The target was the ATP-binding protein of a molybdenum ABC transporter from Neisseria.

Target sequence: MKEQTMTPIAALIYRGEGNDELRLLWQAVENWRRQGLRVVGLLNKLDANGNKMRDRTASLTDSREYAIMYDGGCSDDACLLDPHGLAASSEVIREALASPPDILVFNKFGHTESENSGLIEEYAAAVGAGIPVVSLLSEKYLPEWRNFTDGMGTELTGTEDLAAWAAAVAAG

Starting minibinder sequence: SVLELLLRLNNYRMRVVDRGDGRAAIVYDMPAELAAEFPADDPDVRIEYLPGGMARLHLIFPADYSNADAYRDMFRRWRR

Backbone model:
């Protein structure tokens, strides 16, 4: 039996491409909204087959879509990134921080965050403000994420964990 | 770590006060031992010791910042 304290910073851990976990997180957002929670943030889109679109994120606030890569075939960490889409994505997070939601979805903790860069300061800002944050996390960055959270992050694997986490941190 | 300190703040009631000099402060009353872990060399961190082993931590920031902006700047400064 897993025993961990539910904290406002959480990661849904995936292996490989994370298609299943992305689907679960989209479903969790829908379920949380049905419960009356205000959920905002960013999340990779799913294609018609239910697989991650690596070059596209959607704003959960207004459902606008952002192209975040110029061309496909790149890893999450090593592509020509579209600066316009990245700037718009940063604005979505900043708006969320200015008008705190019940849950902030922070698409992923990835390579740039693991090198203490990218949007890591926005993570910290949300934590300081008491905003529950959840992101996708490839297992390959699990050591970096554990170091970033100083072991105080909540590690989630699946639908039951997501529901329990939200009940513990968002019900306030 | 810096993130750990920010997470532990969530265990305490916060308030924001206007300092009257163009700056505001996020204020926590907490055990003195915890307050002492915050960076004492940061001029925007002030610790007021209270009776009973308690302290009042003041996190000072420009009054036109949101609270989130204040925490982001503190993280940026303190992680160095």
């Amino acid at each position: 039996m897993k025993e961990q304290t539910m904290t406002p910073i959480a990661a849904l851990i995936y292996r490989g491409e994370g298609n299943d976990e992305l689907r679960l997180l989209w479903q969790a957002v829908e379920n949380w909204r049905r419960q009356g929670l205000r959920v905002v943030g960013l999340l990779n889109k799913l294609d018609a087959n239910g697989n991650k679109m690596r070059d596209r994120t959607a704003s959960l606030t207004d459902s606008r879509e952002y192209a975040i890569m110029y061309d496909g075939g790149c890893s999450d960490d090593a592509c020509l990134l579209d600066p316009h889409g990245l700037a718009a994505s940063s604005e979505v997070i900043r708006e969320a921080l200015a008008s705190p939601p019940d849950i902030l979805v922070f698409n992923k903790f990835g390579h740039t965050e693991s090198e203490n860069s990218g949007l890591i300061e926005e993570y910290a800002a949300a934590v300081g403000a008491g905003i529950p944050v959840v992101s996708l996390l490839s297992e390959k960055y699990l050591p970096e994420w554990r170091n970033f959270t100083d072991g105080m992050g909540t590690e989630l694997t699946g639908t039951e964990d997501l529901a329990a986490w939200a009940a513990a941190v968002a019900a306030g | 770590s810096v993130l750990e300190l920010l997470l532990r703040l969530n265990n305490y009631r916060m308030r924001v006060v206007d300092r009257g000099d163009g700056r505001a402060a996020i204020v926590y009353d907490m055990p003195a031992e915890l307050a002492a872990e915050f960076p004492a060399d940061d001029p925007d961190v002030r610790i007021e010791y209270l009776p009973g082993g308690m302290a009042r931590l003041h996190l000072i920031f420009p009054a036109d910042y949101s609270n989130a902006d204040a925490y982001r700047d503190m993280f940026r400064r303190w992680r160095r």

All structures and effects on binding described here were computed rather than measured.

The first variant carried S1H/L6I. In the starting binder, S1 lay at the N-terminus against target D150, and L6 in helix 1 rested on target A124. The pair produced a large predicted loss. No reliable bound structure emerged, so neither substitution could be singled out, although a β-branched residue such as isoleucine generally suits a helix less well than leucine.

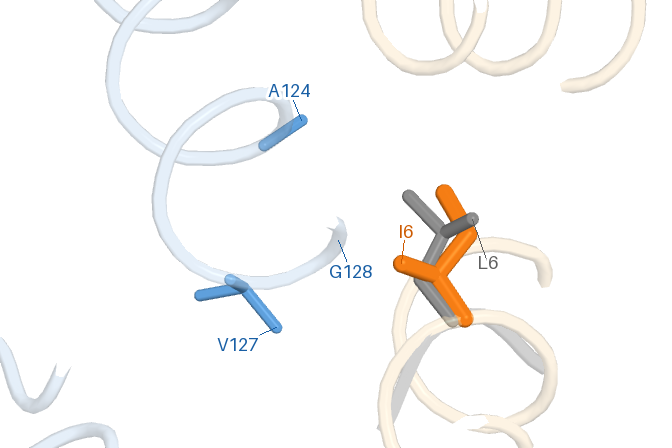
Binder substitution L6I near target A124, V127 and G128, with the old side chain in gray, the new one in orange and target residues in blue. Dashes in these pictures mark polar contacts in a single prediction; the description keeps to bonds found in a majority of the models.

L6F/F75V, also made from the starting design, changed two residues that met at target A124: L6 and, from helix 3, F75, which also touched target E121. It was computed to be strongly unfavorable and could not be placed on the target with confidence. Valine may have been too small to cover the surface beneath F75, but its effect was not isolated.

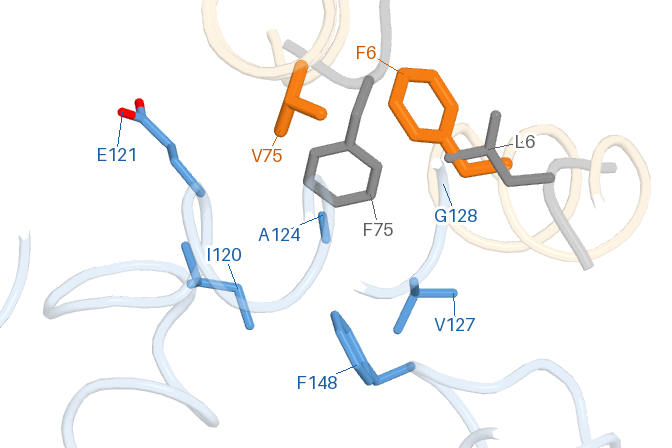
Binder substitutions F75V and L6F with target I120, E121, A124, V127 and F148.

E4R/N10F altered helix 1, where E4 lay against target M152 and the like-charged D150, and N10 hydrogen-bonded to the backbone of target V127. The variant came out behind in the prediction, with an uncertain binding geometry. A phenylalanine side chain cannot make that hydrogen bond, which may have contributed.

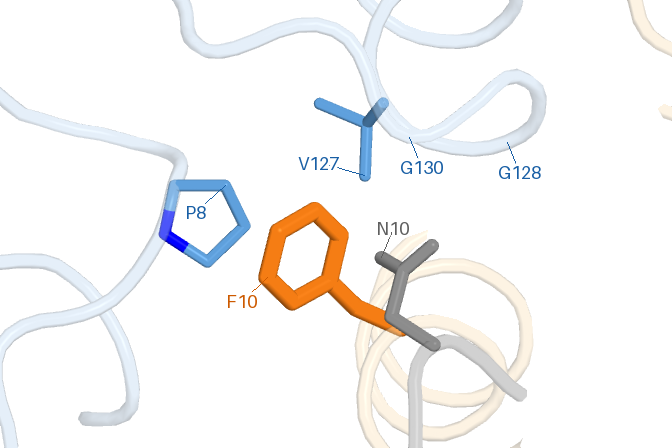
Binder substitution N10F with target P8, V127, G128 and G130.

In E4K/R72Y, the glutamate beside target D150 was replaced together with R72, a helix 3 residue touching target E121. The result was a large predicted loss, and no dependable complex was obtained. Removing a positive charge near E121 was one possible cause, though the lysine could also have played a part.

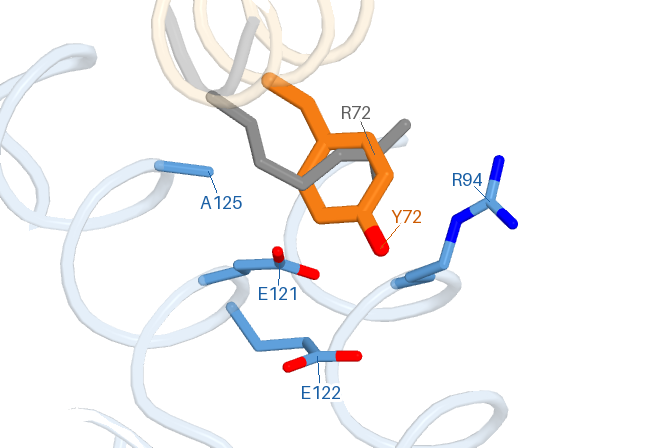
Binder substitution R72Y with target R94, E121, E122 and A125.

R79F changed a single residue in the binder's C-terminal loop. The arginine formed a salt bridge with target E121 and hydrogen-bonded to both the side chain and backbone of target N116. Its replacement was predicted to be very harmful. The binder lacked a well-defined position, probably because an aromatic ring could supply neither the charge nor the hydrogen-bond donors that suited this polar patch.

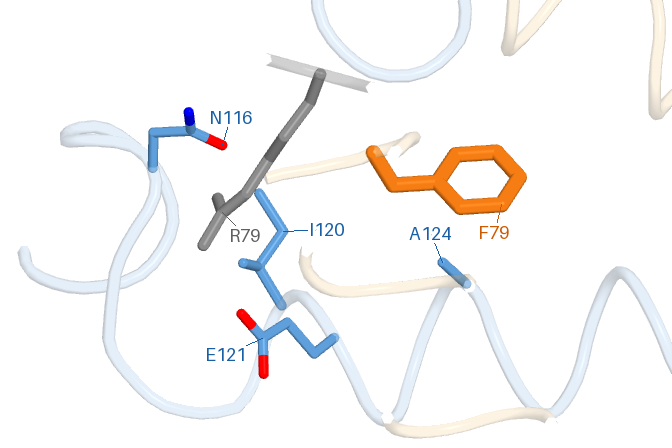
Binder substitution R79F, superimposed on the earlier design's pose, with target N116, I120, E121 and A124.

L7A/R79M replaced the same arginine along with L7 of helix 1, which sat among target P8, I9, V127 and M152. This variant fell far behind in the prediction and gave no trustworthy contacts. Methionine cannot form a salt bridge, and alanine would cover little of the hydrophobic patch, so either change could have been responsible.

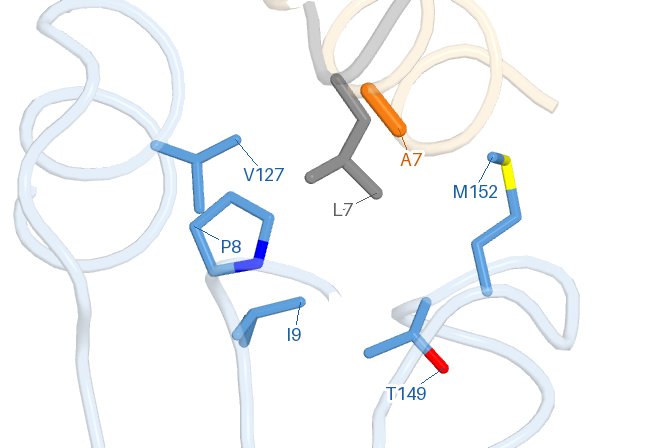
Binder substitution L7A, overlaid on the earlier design's pose, with target P8, I9, V127, T149 and M152.

E4L removed the binder's negative charge beside target D150 and M152. It was predicted to be harmless but no improvement, and the starting design was retained. Leucine still touched D150 but no longer M152. Either relieving the charge repulsion mattered little, or the lost packing offset it.

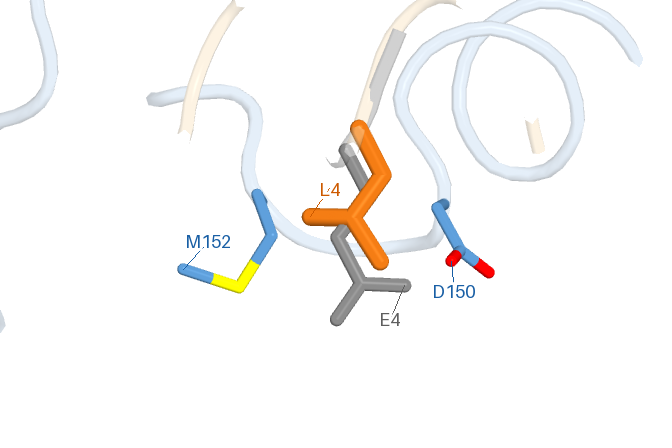
Binder substitution E4L with target D150 and M152.

S1R/E4K put basic side chains at two positions that both contacted target D150. The combination was computed to be unfavorable, and its placement was unresolved, leaving no contacts to explain the result. Adding positive charge near an acidic residue was evidently not sufficient for a predicted gain.

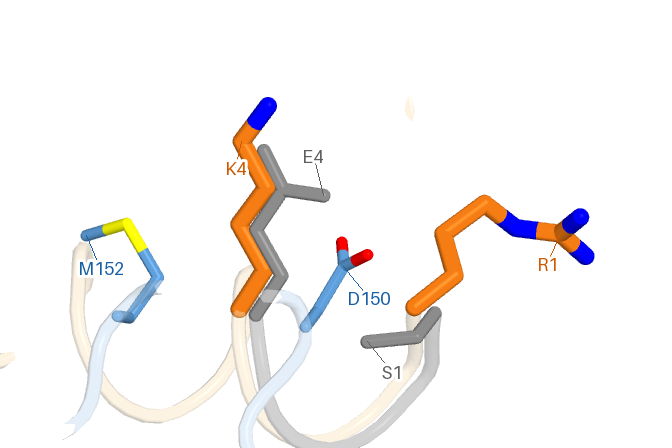
Binder substitutions E4K and S1R with target D150 and M152.

L3M changed a helix 1 leucine that lay against target A124, V127, F148 and T149. It came out ahead in the prediction and became the best design so far, so M3 was carried forward. Methionine kept the contacts with A124, V127 and F148 but lost that with T149. The contacts alone did not explain the gain; the flexible, unbranched side chain may have fitted this largely nonpolar surface more comfortably.

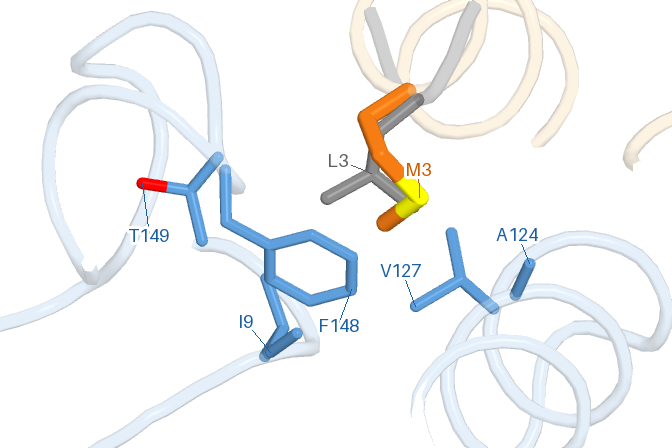
Binder substitution L3M with target I9, A124, V127, F148 and T149.

On that background, L7W/R72N replaced the leucine in the hydrophobic patch around target I9 and the arginine next to target E121. A large predicted loss followed, with no credible bound arrangement. Tryptophan may have been too bulky for the patch, while asparagine removed a charge complementary to E121.

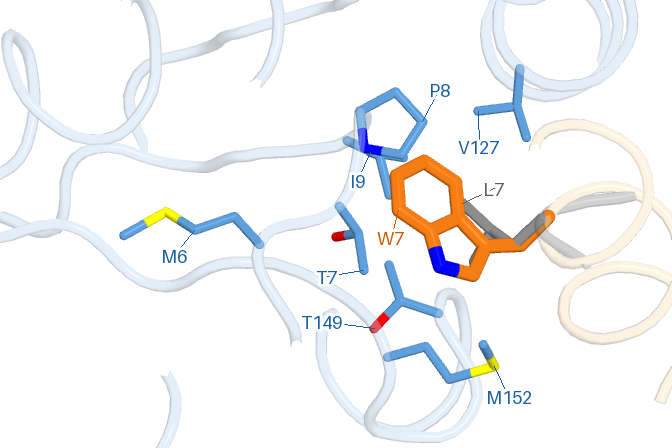
Binder substitution L7W, superimposed on the earlier design's pose, with target residues including P8, I9, V127 and M152.

S1V replaced the terminal serine, which now only grazed target D150. The substitution was computed to be neutral and was not kept. The backbones of binder V1, V2 and M3 hydrogen-bonded to D150, M3 reached target T149, and the charge of binder E4 no longer lay close to D150. These changes brought no predicted benefit, perhaps because bonds at an exposed chain end largely replace bonds to water.

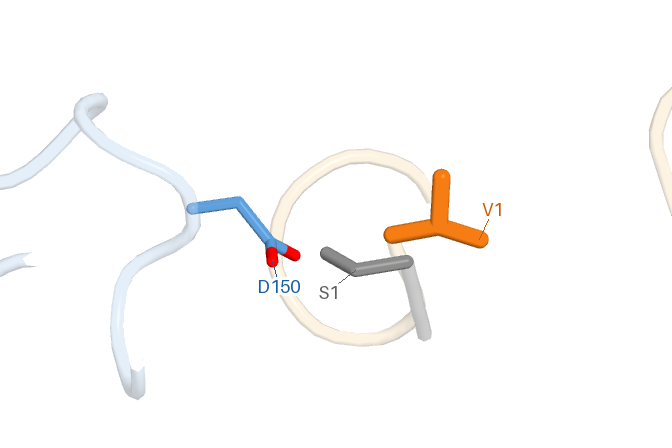
Binder substitution S1V with target D150.

E4R/L7I changed successive turns of helix 1, where E4 had faced target D150 and L7 had contacted target P8, I9, V127 and M152. The pair gave a large predicted gain, and both substitutions joined M3 in the best design so far. R4 formed a salt bridge with D150 and lay against M152. I7 retained I9, V127 and M152, left P8, and reached target T7 and T149. Turning repulsion into attraction and refitting the hydrophobic patch could both have helped. Neither substitution was tested alone, and the earlier loss with E4R/N10F showed that R4 did not guarantee a gain.

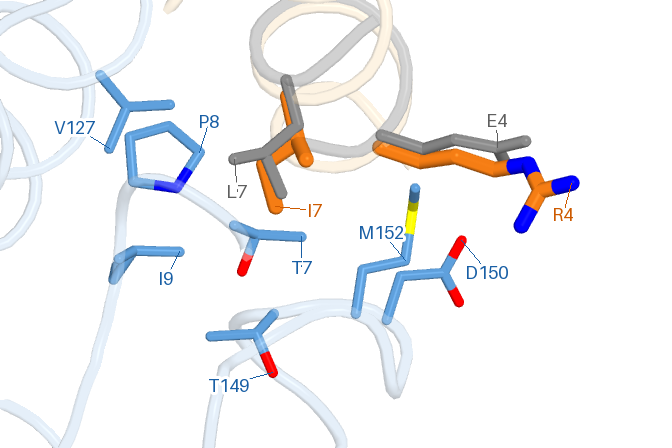
Binder substitutions L7I and E4R with target T7, P8, I9, V127, T149, D150 and M152.

Next came L6F/Y71F. L6 then touched target A124 and G128, while Y71 in helix 3 rested on target G128 and A129 and hydrogen-bonded to the G128 backbone. The variant was computed to be favorable, and both substitutions were carried forward. F6 kept the leucine's partners, whereas F71 lost the hydrogen bond and added target A125. Binder M14 also gained contact with A129, and binder R76 with target E121. Alanine and glycine leave a shallow helical surface that plausibly suited broad nonpolar rings. The result also suggested that F75V had been the main liability in L6F/F75V, although the backgrounds differed.

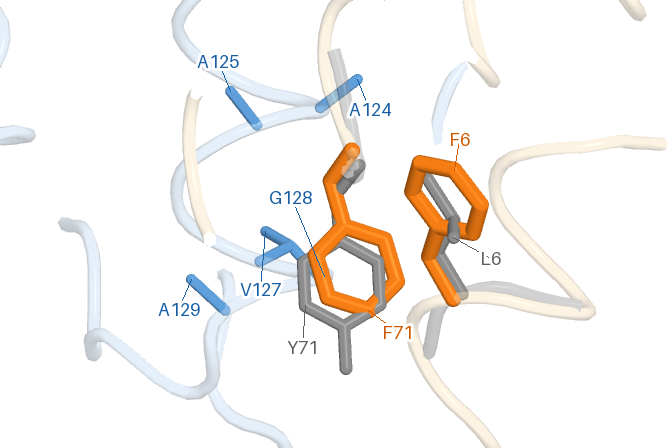
Binder substitutions Y71F and L6F with target A124, A125, V127, G128 and A129.

N67W enlarged a helix 3 residue that made only glancing contact with target A129. It was predicted to be harmful relative to the best design so far. Tryptophan found no consistent partner on the target, so the contacts offered little explanation; exposing a large nonpolar ring may have carried a cost.

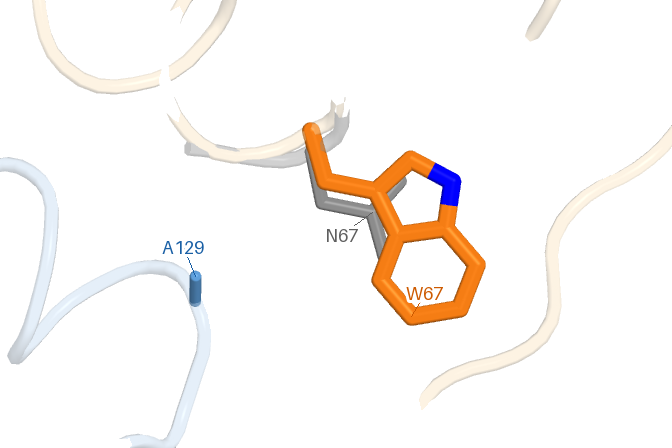
Binder substitution N67W with target A129.

R4F/A68D replaced the arginine paired with target D150 and a helix 3 alanine resting on target L97. It came out far behind in the prediction. F4 still touched target D150 and M152 but formed no salt bridge, and D68 lay against target L97 and A125. Binder R72 gained contacts with target R94 and A125, while binder I7 lost target T7. The missing ion pair and the carboxylate pressed against nonpolar residues were both plausible causes.

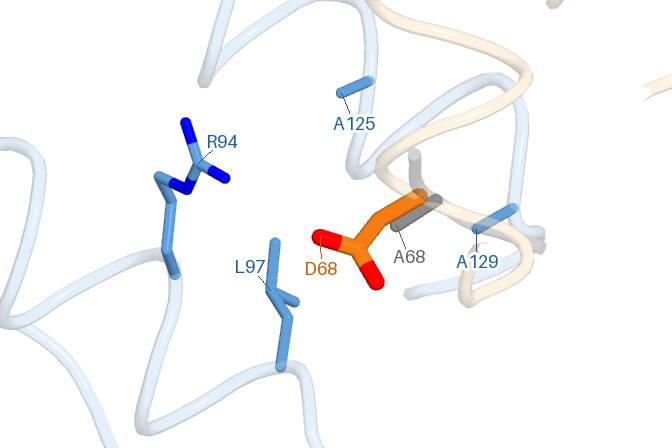
Binder substitution A68D with target R94, L97, A125 and A129.

N67F/F71K changed the asparagine at the edge of target A129 and the ring covering target A125, G128 and A129. It was computed to be strongly unfavorable, and no reliable complex was obtained. A charged lysine probably suited that nonpolar surface poorly, though N67F may have contributed, given the loss with N67W.

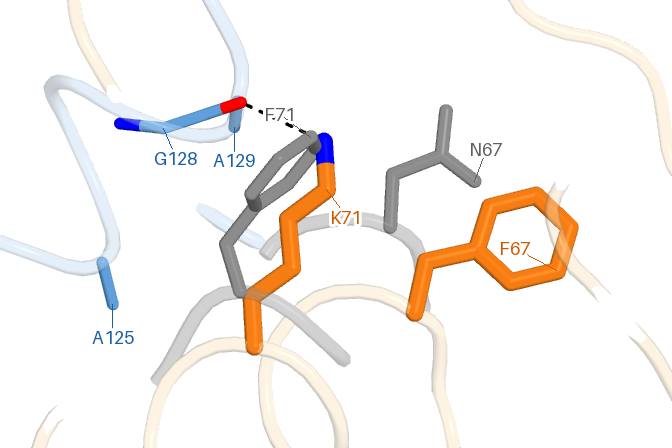
Binder substitutions F71K and N67F with target A125, G128 and A129.

The best design overall carried L3M/E4R/L6F/L7I/Y71F. It came out far ahead of the starting design in the prediction, with a confidently modelled interface.

Final sequence: SVMRLFIRLNNYRMRVVDRGDGRAAIVYDMPAELAAEFPADDPDVRIEYLPGGMARLHLIFPADYSNADAFRDMFRRWRR

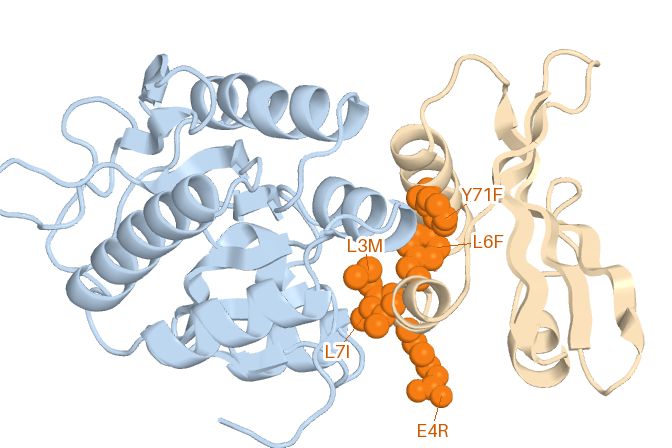
The final complex, with the target in pale blue, the binder in pale orange and the side chains that differ from the start as orange spheres.

Taken together, the predictions favored a binder with a nonpolar center flanked by arginines. The center comprised methionine at position 3 against target A124, V127 and F148, isoleucine at 7 against target I9, T149 and M152, and phenylalanines at 6, 71 and 75 along the target helix spanning I120 to A129. Binder A68 offered a small nonpolar side chain to target L97, and binder N10 hydrogen-bonded to the target backbone at V127. At the edges, binder R4 paired with target D150, while R72, R76 and R79 gathered around target E121, the latter two forming salt bridges.

The predictions argued most directly against replacing binder R79 with a nonpolar residue or putting a bulky aromatic at position 67. With less certainty, because the substitutions came in pairs, they also disfavored a very small or very large residue at 7, a smaller one at 75, charge at 68 or 71, and the loss of N10 or R72.